# Mutating a nanobody against a bacterial SnoaL-like domain-containing protein

The target is a bacterial SnoaL-like domain-containing protein: MTDEQLLGIWNTYQDAWADVPVGERERLLAASVAADVVYTNPLNEGQGLGNLVKHVGGFQVQFPGAHFRTNKLLVQHGQLLAEWTMFNRDGSEFLTAHSYARFNEQGLLVHLAGFWKT

The starting nanobody, numbered sequentially along its chain, is: EVQLVESGGGLVQPGGSLRLSCAASGFTISSYYMAWFRQAPGKEREFVAESQINRNPVYGASVVGRFTMSRDDSKNTVYLQMNSLRAEDTAVYYCAAHDPKSRRTYNHYWGQGTLVTVSS

Computed backbone of the complex, before any changes:
Amino acid sequence: MTDEQLLGIWNTYQDAWADVPVGERERLLAASVAADVVYTNPLNEGQGLGNLVKHVGGFQVQFPGAHFRTNKLLVQHGQLLAEWTMFNRDGSEFLTAHSYARFNEQGLLVHLAGFWKT
Amino acid sequence: EVQLVESGGGLVQPGGSLRLSCAASGFTISSYYMAWFRQAPGKEREFVAESQINRNPVYGASVVGRFTMSRDDSKNTVYLQMNSLRAEDTAVYYCAAHDPKSRRTYNHYWGQGTLVTVSS
């Protein structure tokens, strides 16, 4: 897959963290993330797309109206390093953080690791 | 004017099969992502399947392995083949579409729905 295609998959995944209807979140994650995904971040860790869907949905309960912007993205050998900013509902900046990700051969995210200070 | 018209819903026994169709008019599906959603009484609308461009379809966890989505660009129509049906598959099934070039990746067009009832 091209870097542009991989960027598109990352953006699809990031959109699932925003305030979207449950069915749309399910669609966005199914379109971007592998069924056997492994994920870690300072708030949680786990595996499986079903558990990730619950984790992502729970985020909006904790941070209603939060939304995200990718600032920088580096891609090499099916791996991705992203810098992104989380915004509060009112548009003010909450934090800037980093993520590592790896794609499988189908171009789906199979490993996700987020890094920020708690 | 854009329309999505679902058909093929009906009553079917558990373990049975049913094929839904969604005929599109007012736009050409070849450049759109097409999707199926469903809504059971008292529940939120649930993702079922999405047919993208140049990729295999993606499925919701509750239907993967049992449902198959396909498209026929020459007929401007998408299909949902539903196998091994269960009582919990009872819902109104909706066809939806969005332009993948849109700033946000959410569905712009929705059909009226077709009822599928799975009952013995």

Every structure and binding outcome here comes from prediction, not measurement.

## Round 1

Per the model, binding after Glu50→Ser falls far below that of the starting design, our first baseline. Binder Glu50, in CDR2, forms a salt bridge with target Arg27. Serine is probably too short to reach it, and the variant has no reliable pose.

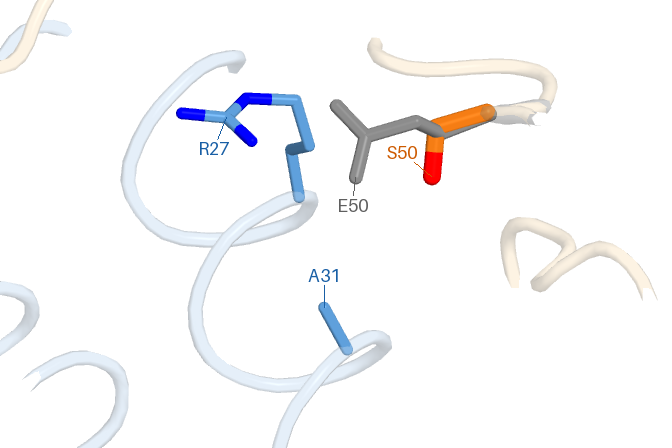
Glu50→Ser overlaid on the earlier pose, with the old side chain gray, the new one orange, and target Arg27 and Ala31 blue. The close-ups each come from a single predicted structure, whose polar contacts are dashed; some don't hold up in repeat predictions, and the text doesn't count them.

## Round 2

Gln52→His leaves the predicted hold much looser than the baseline's. This CDR2 glutamine only grazes target Ala31, yet the histidine variant cannot be placed confidently. So slight a contact does not explain the loss.

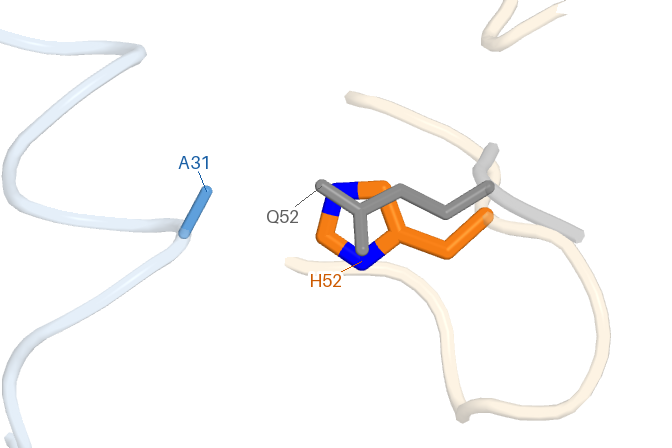
Gln52→His beside target Ala31.

## Round 3

With Tyr59→Arg + Thr105→Ile + Asn107→Tyr in place, predicted engagement is far worse. In the baseline, binder Tyr59 brushes target Ala30, while CDR3's Thr105 makes a backbone hydrogen bond with target Arg27 and its Asn107 hydrogen-bonds to target Glu24. No dependable pose remains, and no single mutation can be blamed.

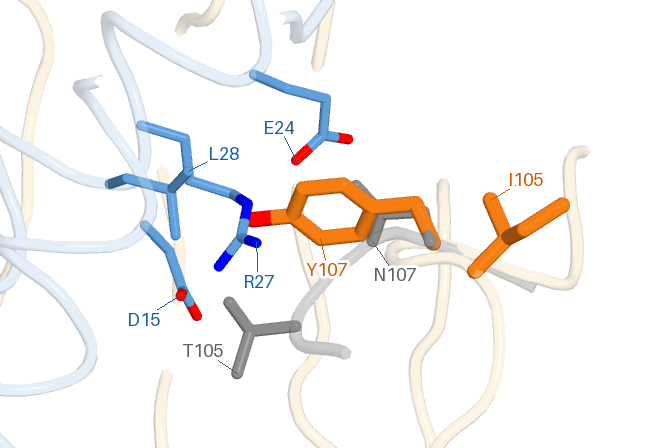
Thr105→Ile + Asn107→Tyr overlaid on the earlier pose, near target Asp15, Glu24, Arg27 and Leu28.

## Round 4

If Val58→Trp goes ahead, the baseline is expected to remain much the better binder. This CDR2 valine rests against target Ala30 and Ala31. Tryptophan yields no convincing pose, suggesting that this helical surface suits valine's compact shape.

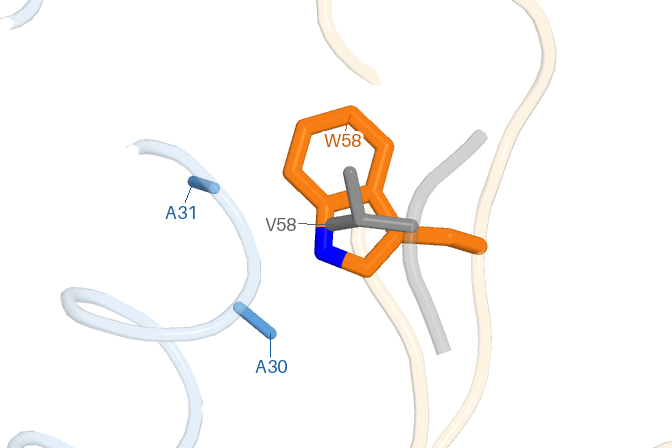
Val58→Trp beside target Ala30 and Ala31.

## Round 5

After Val58→His + His98→Gln + Asn107→Tyr, modelled binding drops steeply, and the pose becomes uncertain. The original residues respectively cover target Ala30 and Ala31, skim Arg27, and hydrogen-bond to Glu24. Disturbing either the alanine patch or the hydrogen bond could contribute.

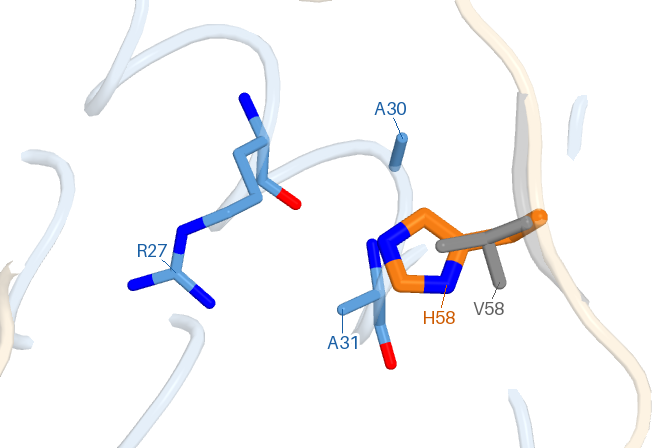
Val58→His overlaid on the earlier pose, near target Arg27, Ala30 and Ala31.

## Round 6

Thr105→Asp tightens the predicted hold and enters the baseline. The backbone hydrogen bond with target Arg27 disappears, and the aspartate finds no lasting partner. The benefit seems indirect: elsewhere in CDR3, Arg104 gains a salt bridge to target Asp15, and Tyr106 settles against target Glu24.

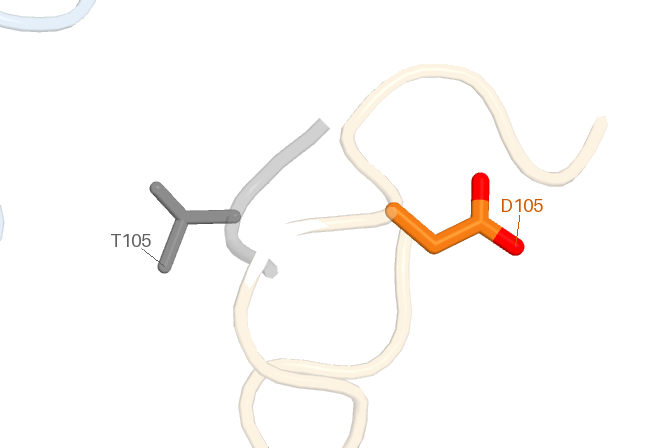
Thr105→Asp, with the old binder overlaid on the new pose.

## Round 7

With Tyr33→Asn + His98→Ile + Asp105→Thr in place, the model has the target engaged better still. All three carry forward, reversing the previous mutation. CDR3's Ile98 lies against target Arg27, which histidine hardly reached, and binder His108 gains a hydrogen bond to target Glu24. Binder positions 33 (CDR1) and 105 lack steady contacts before and after. Isoleucine may suit arginine's hydrocarbon stem, though its effect is not isolated.

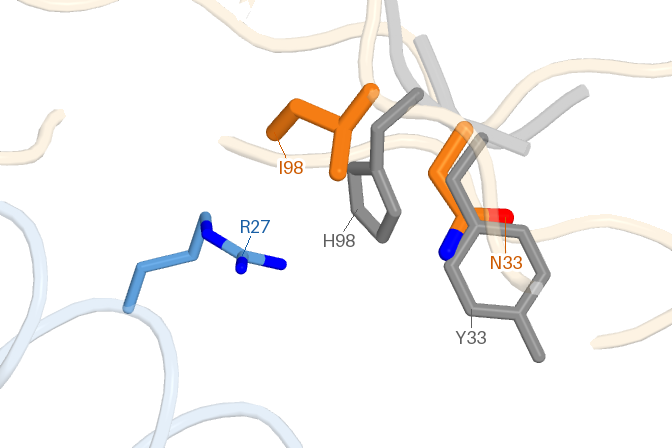
His98→Ile + Tyr33→Asn, shown with target Arg27.

## Round 8

If Tyr106→Ile goes ahead, the baseline stays the better predicted binder. Isoleucine gives up tyrosine's contact with target Glu24, and binder His108 loses its hydrogen bond to the same residue. That knock-on loss may matter more than the ring itself.

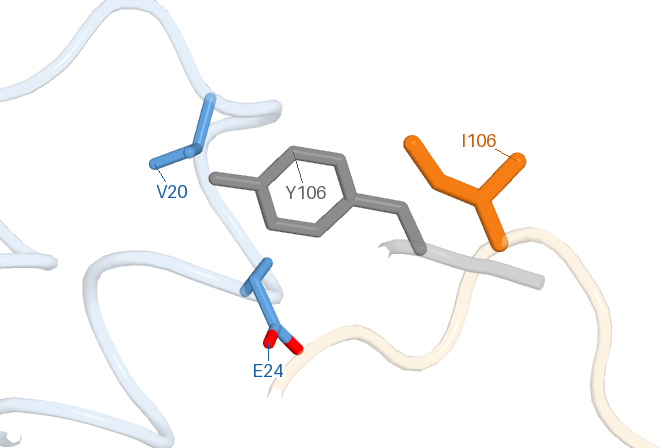
Tyr106→Ile near target Val20 and Glu24.

## Round 9

After Glu50→Gln + Arg55→Met + Arg104→Lys, computed binding stays about level, so the baseline stands. Binder Gln50 still lies against target Arg27, with a hydrogen bond replacing the salt bridge, which suggests that reach and polarity may suffice. In CDR2, Met55 trades arginine's glancing contacts for packing against target Leu108, while CDR3's Lys104 loses a faint touch on target Asp15. Binder Gln52 also closes on target Ala31, as binder Phe47 leaves target Gly23.

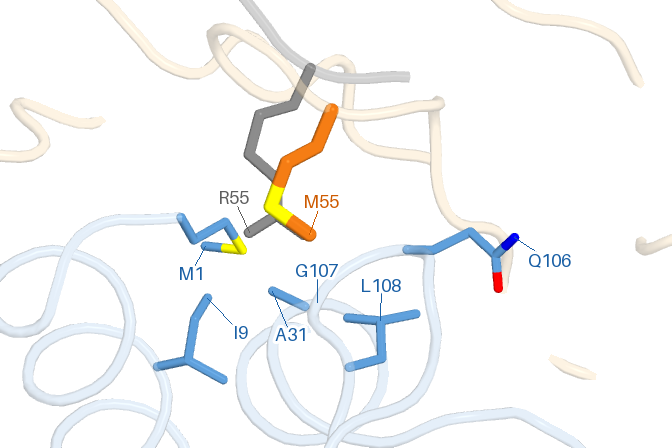
Arg55→Met near target Met1, Ile9, Ala31, Gln106, Gly107 and Leu108.

## Round 10

Arg55→Gln + Arg103→Lys + Arg104→Lys loosens the predicted hold. The baseline's Arg103, in CDR3, lies against target Asn11 and forms a salt bridge with Asp15, whereas the other two arginines make only marginal contacts. None of the replacements touches the target consistently, so positive charge alone seems insufficient at 103.

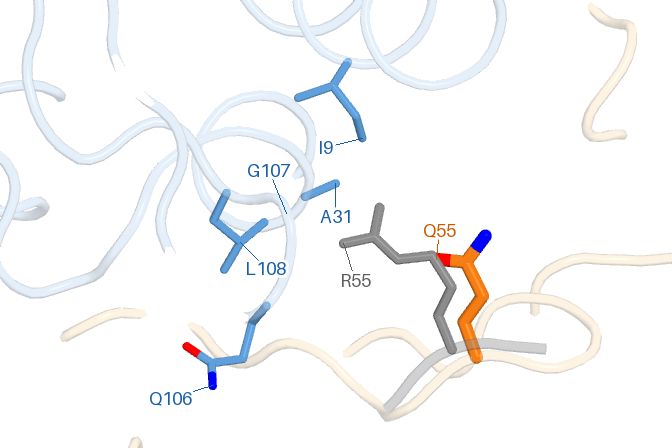
Arg55→Gln near target Ile9, Ala31, Gln106, Gly107 and Leu108.

## Round 11

With Ile98→Gln + Arg103→Tyr + His108→Gln in place, modelled engagement is far poorer, with no trustworthy pose. The replaced CDR3 residues supply packing against target Arg27, the salt bridge to Asp15 and the hydrogen bond to Glu24. Changing them together probably strips the loop of its anchors.

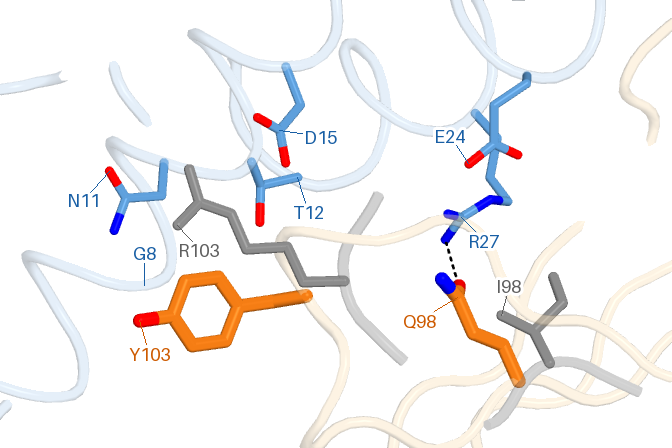
Arg103→Tyr + Ile98→Gln near target Gly8, Asn11, Thr12, Asp15, Glu24 and Arg27.

## Round 12

If Arg103→Gln + Arg104→Phe + Tyr106→Trp goes ahead, the baseline is predicted to keep its lead. Binder position 106 shifts its contact from target Glu24 to Val20 and Pro21, while 103 and 104 disengage. The new hydrophobic contact apparently cannot repay the lost salt bridge to target Asp15.

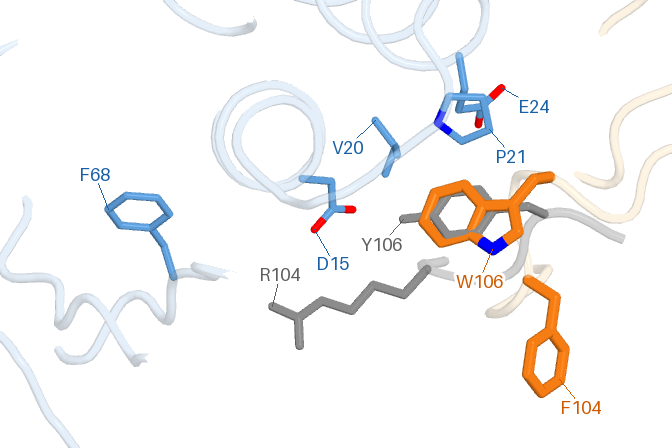
Tyr106→Trp + Arg104→Phe near target Asp15, Val20, Pro21, Glu24 and Phe68.

## Round 13

After Gln52→Arg + Tyr59→Arg + Arg103→Phe, predicted binding plunges, and no clear pose emerges. Phenylalanine cannot form a salt bridge with target Asp15. The new CDR2 arginines may also fit poorly beside target Ala31 and Ala30, small nonpolar residues that their predecessors only brush.

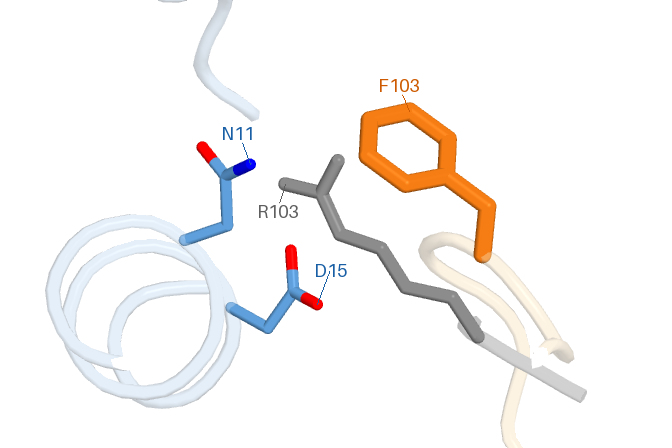
Arg103→Phe beside target Asn11 and Asp15.

## Round 14

Gln52→Ile + Arg104→Gly + Tyr106→Glu makes the modelled hold tighter, and all three join the baseline. Binder Ile52 turns a light touch on target Ala31 into real packing, plausibly a better nonpolar match. Binder Gly104 and Glu106 give up contacts with target Asp15 and Glu24, so those look dispensable here. The credit cannot be divided among the three.

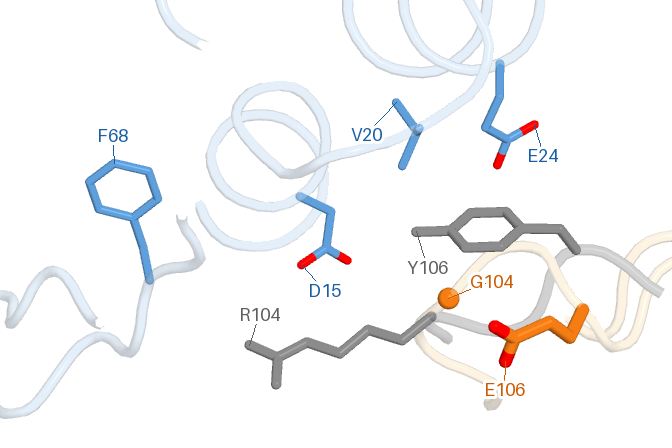
Tyr106→Glu + Arg104→Gly near target Asp15, Val20, Glu24 and Phe68.

## Round 15

With Glu50→Ser + Val58→Pro + Ile98→Met in place, the target is engaged far worse in the model, which finds no secure pose. Two partners of target Arg27 change, along with the valine covering target Ala30 and Ala31. Proline may distort CDR2, though the serine alone is already damaging in round 1.

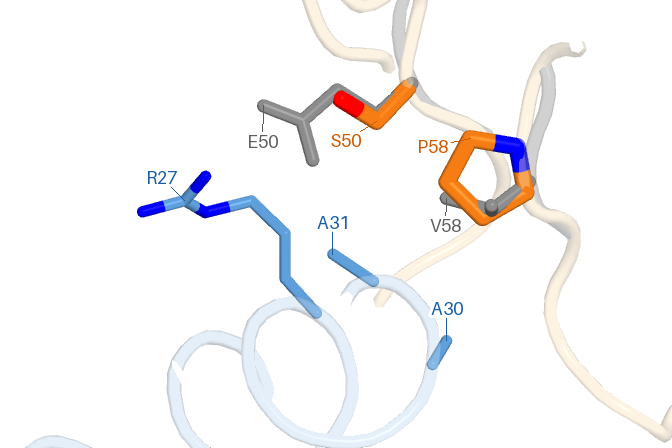
Val58→Pro + Glu50→Ser overlaid on the earlier pose, near target Arg27, Ala30 and Ala31.

## Round 16

If Val58→Tyr + Arg103→Asn + Gly104→Lys goes ahead, the baseline remains by far the better predicted binder. Binder Tyr58 still covers target Ala30 and Ala31, and position 104 stays unengaged. Binder Asn103 abandons target Asn11 and Asp15, instead hydrogen-bonding to Arg27 and touching Leu28. The missing salt bridge and tyrosine's bulk are both plausible causes.

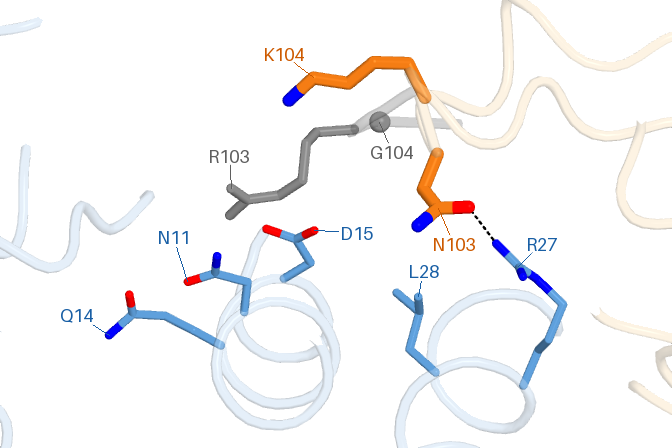
Arg103→Asn + Gly104→Lys near target Asn11, Gln14, Asp15, Arg27 and Leu28.

## Round 17

After Arg55→Lys + Ile98→Leu + His108→Val, computed binding moves sharply downward. The baseline's Arg55 now hydrogen-bonds to the backbone of target Ala31, whereas lysine merely grazes target Ile9. Leucine keeps the contact with target Arg27, but valine loses both the packing and the hydrogen bond at target Glu24. Binder Phe37 and Arg103 also slip off target Arg27 and Asn11, respectively, suggesting a wider disturbance.

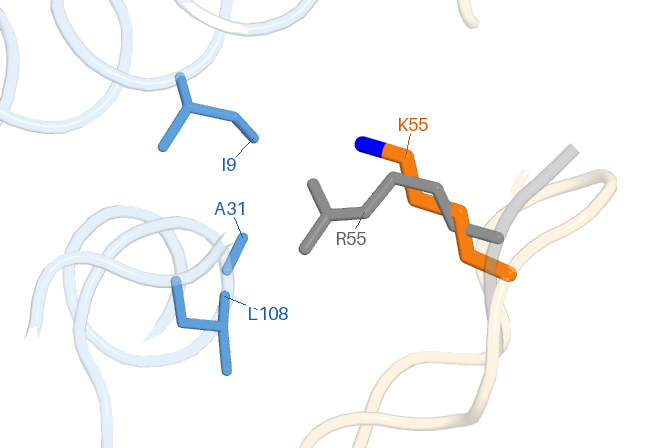
Arg55→Lys near target Ile9, Ala31 and Leu108.

## What this target wants

The best design comes from round 14 and is predicted to bind far better than the start. It carries Tyr33→Asn + Gln52→Ile + His98→Ile + Arg104→Gly + Tyr106→Glu.

Its sequence is: EVQLVESGGGLVQPGGSLRLSCAASGFTISSYNMAWFRQAPGKEREFVAESIINRNPVYGASVVGRFTMSRDDSKNTVYLQMNSLRAEDTAVYYCAAIDPKSRGTENHYWGQGTLVTVSS

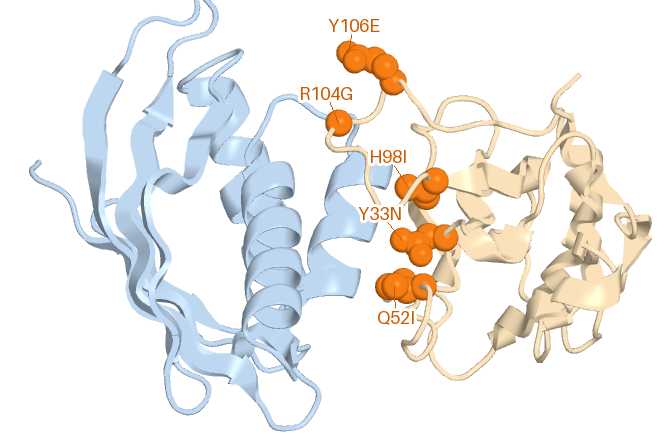
The final complex, with the target pale blue, the binder pale orange, and side chains that differ from the start as orange spheres.

The predictions favor surrounding target Arg27 with a long polar side chain at binder position 50, such as glutamate, and a nonpolar one at 98, such as isoleucine. Framework Phe37, Glu44 and Phe47, never mutated here, line the same helical stretch.

At target Ala30 and Ala31, they favor the binder's branched, nonpolar Val58 and Ile52, with Arg55 bonding to the target backbone. The target's acidic residues call for specific CDR3 partners: Arg103 for target Asp15 and His108 for target Glu24. Binder positions 104 and 106 need no steady contact.

The clearest things to avoid, each tested alone, are serine at 50, histidine at 52, tryptophan at 58 and, less severely, isoleucine at 106. Every variant replacing binder Arg103 or His108 also has weaker predicted binding, though always alongside other mutations.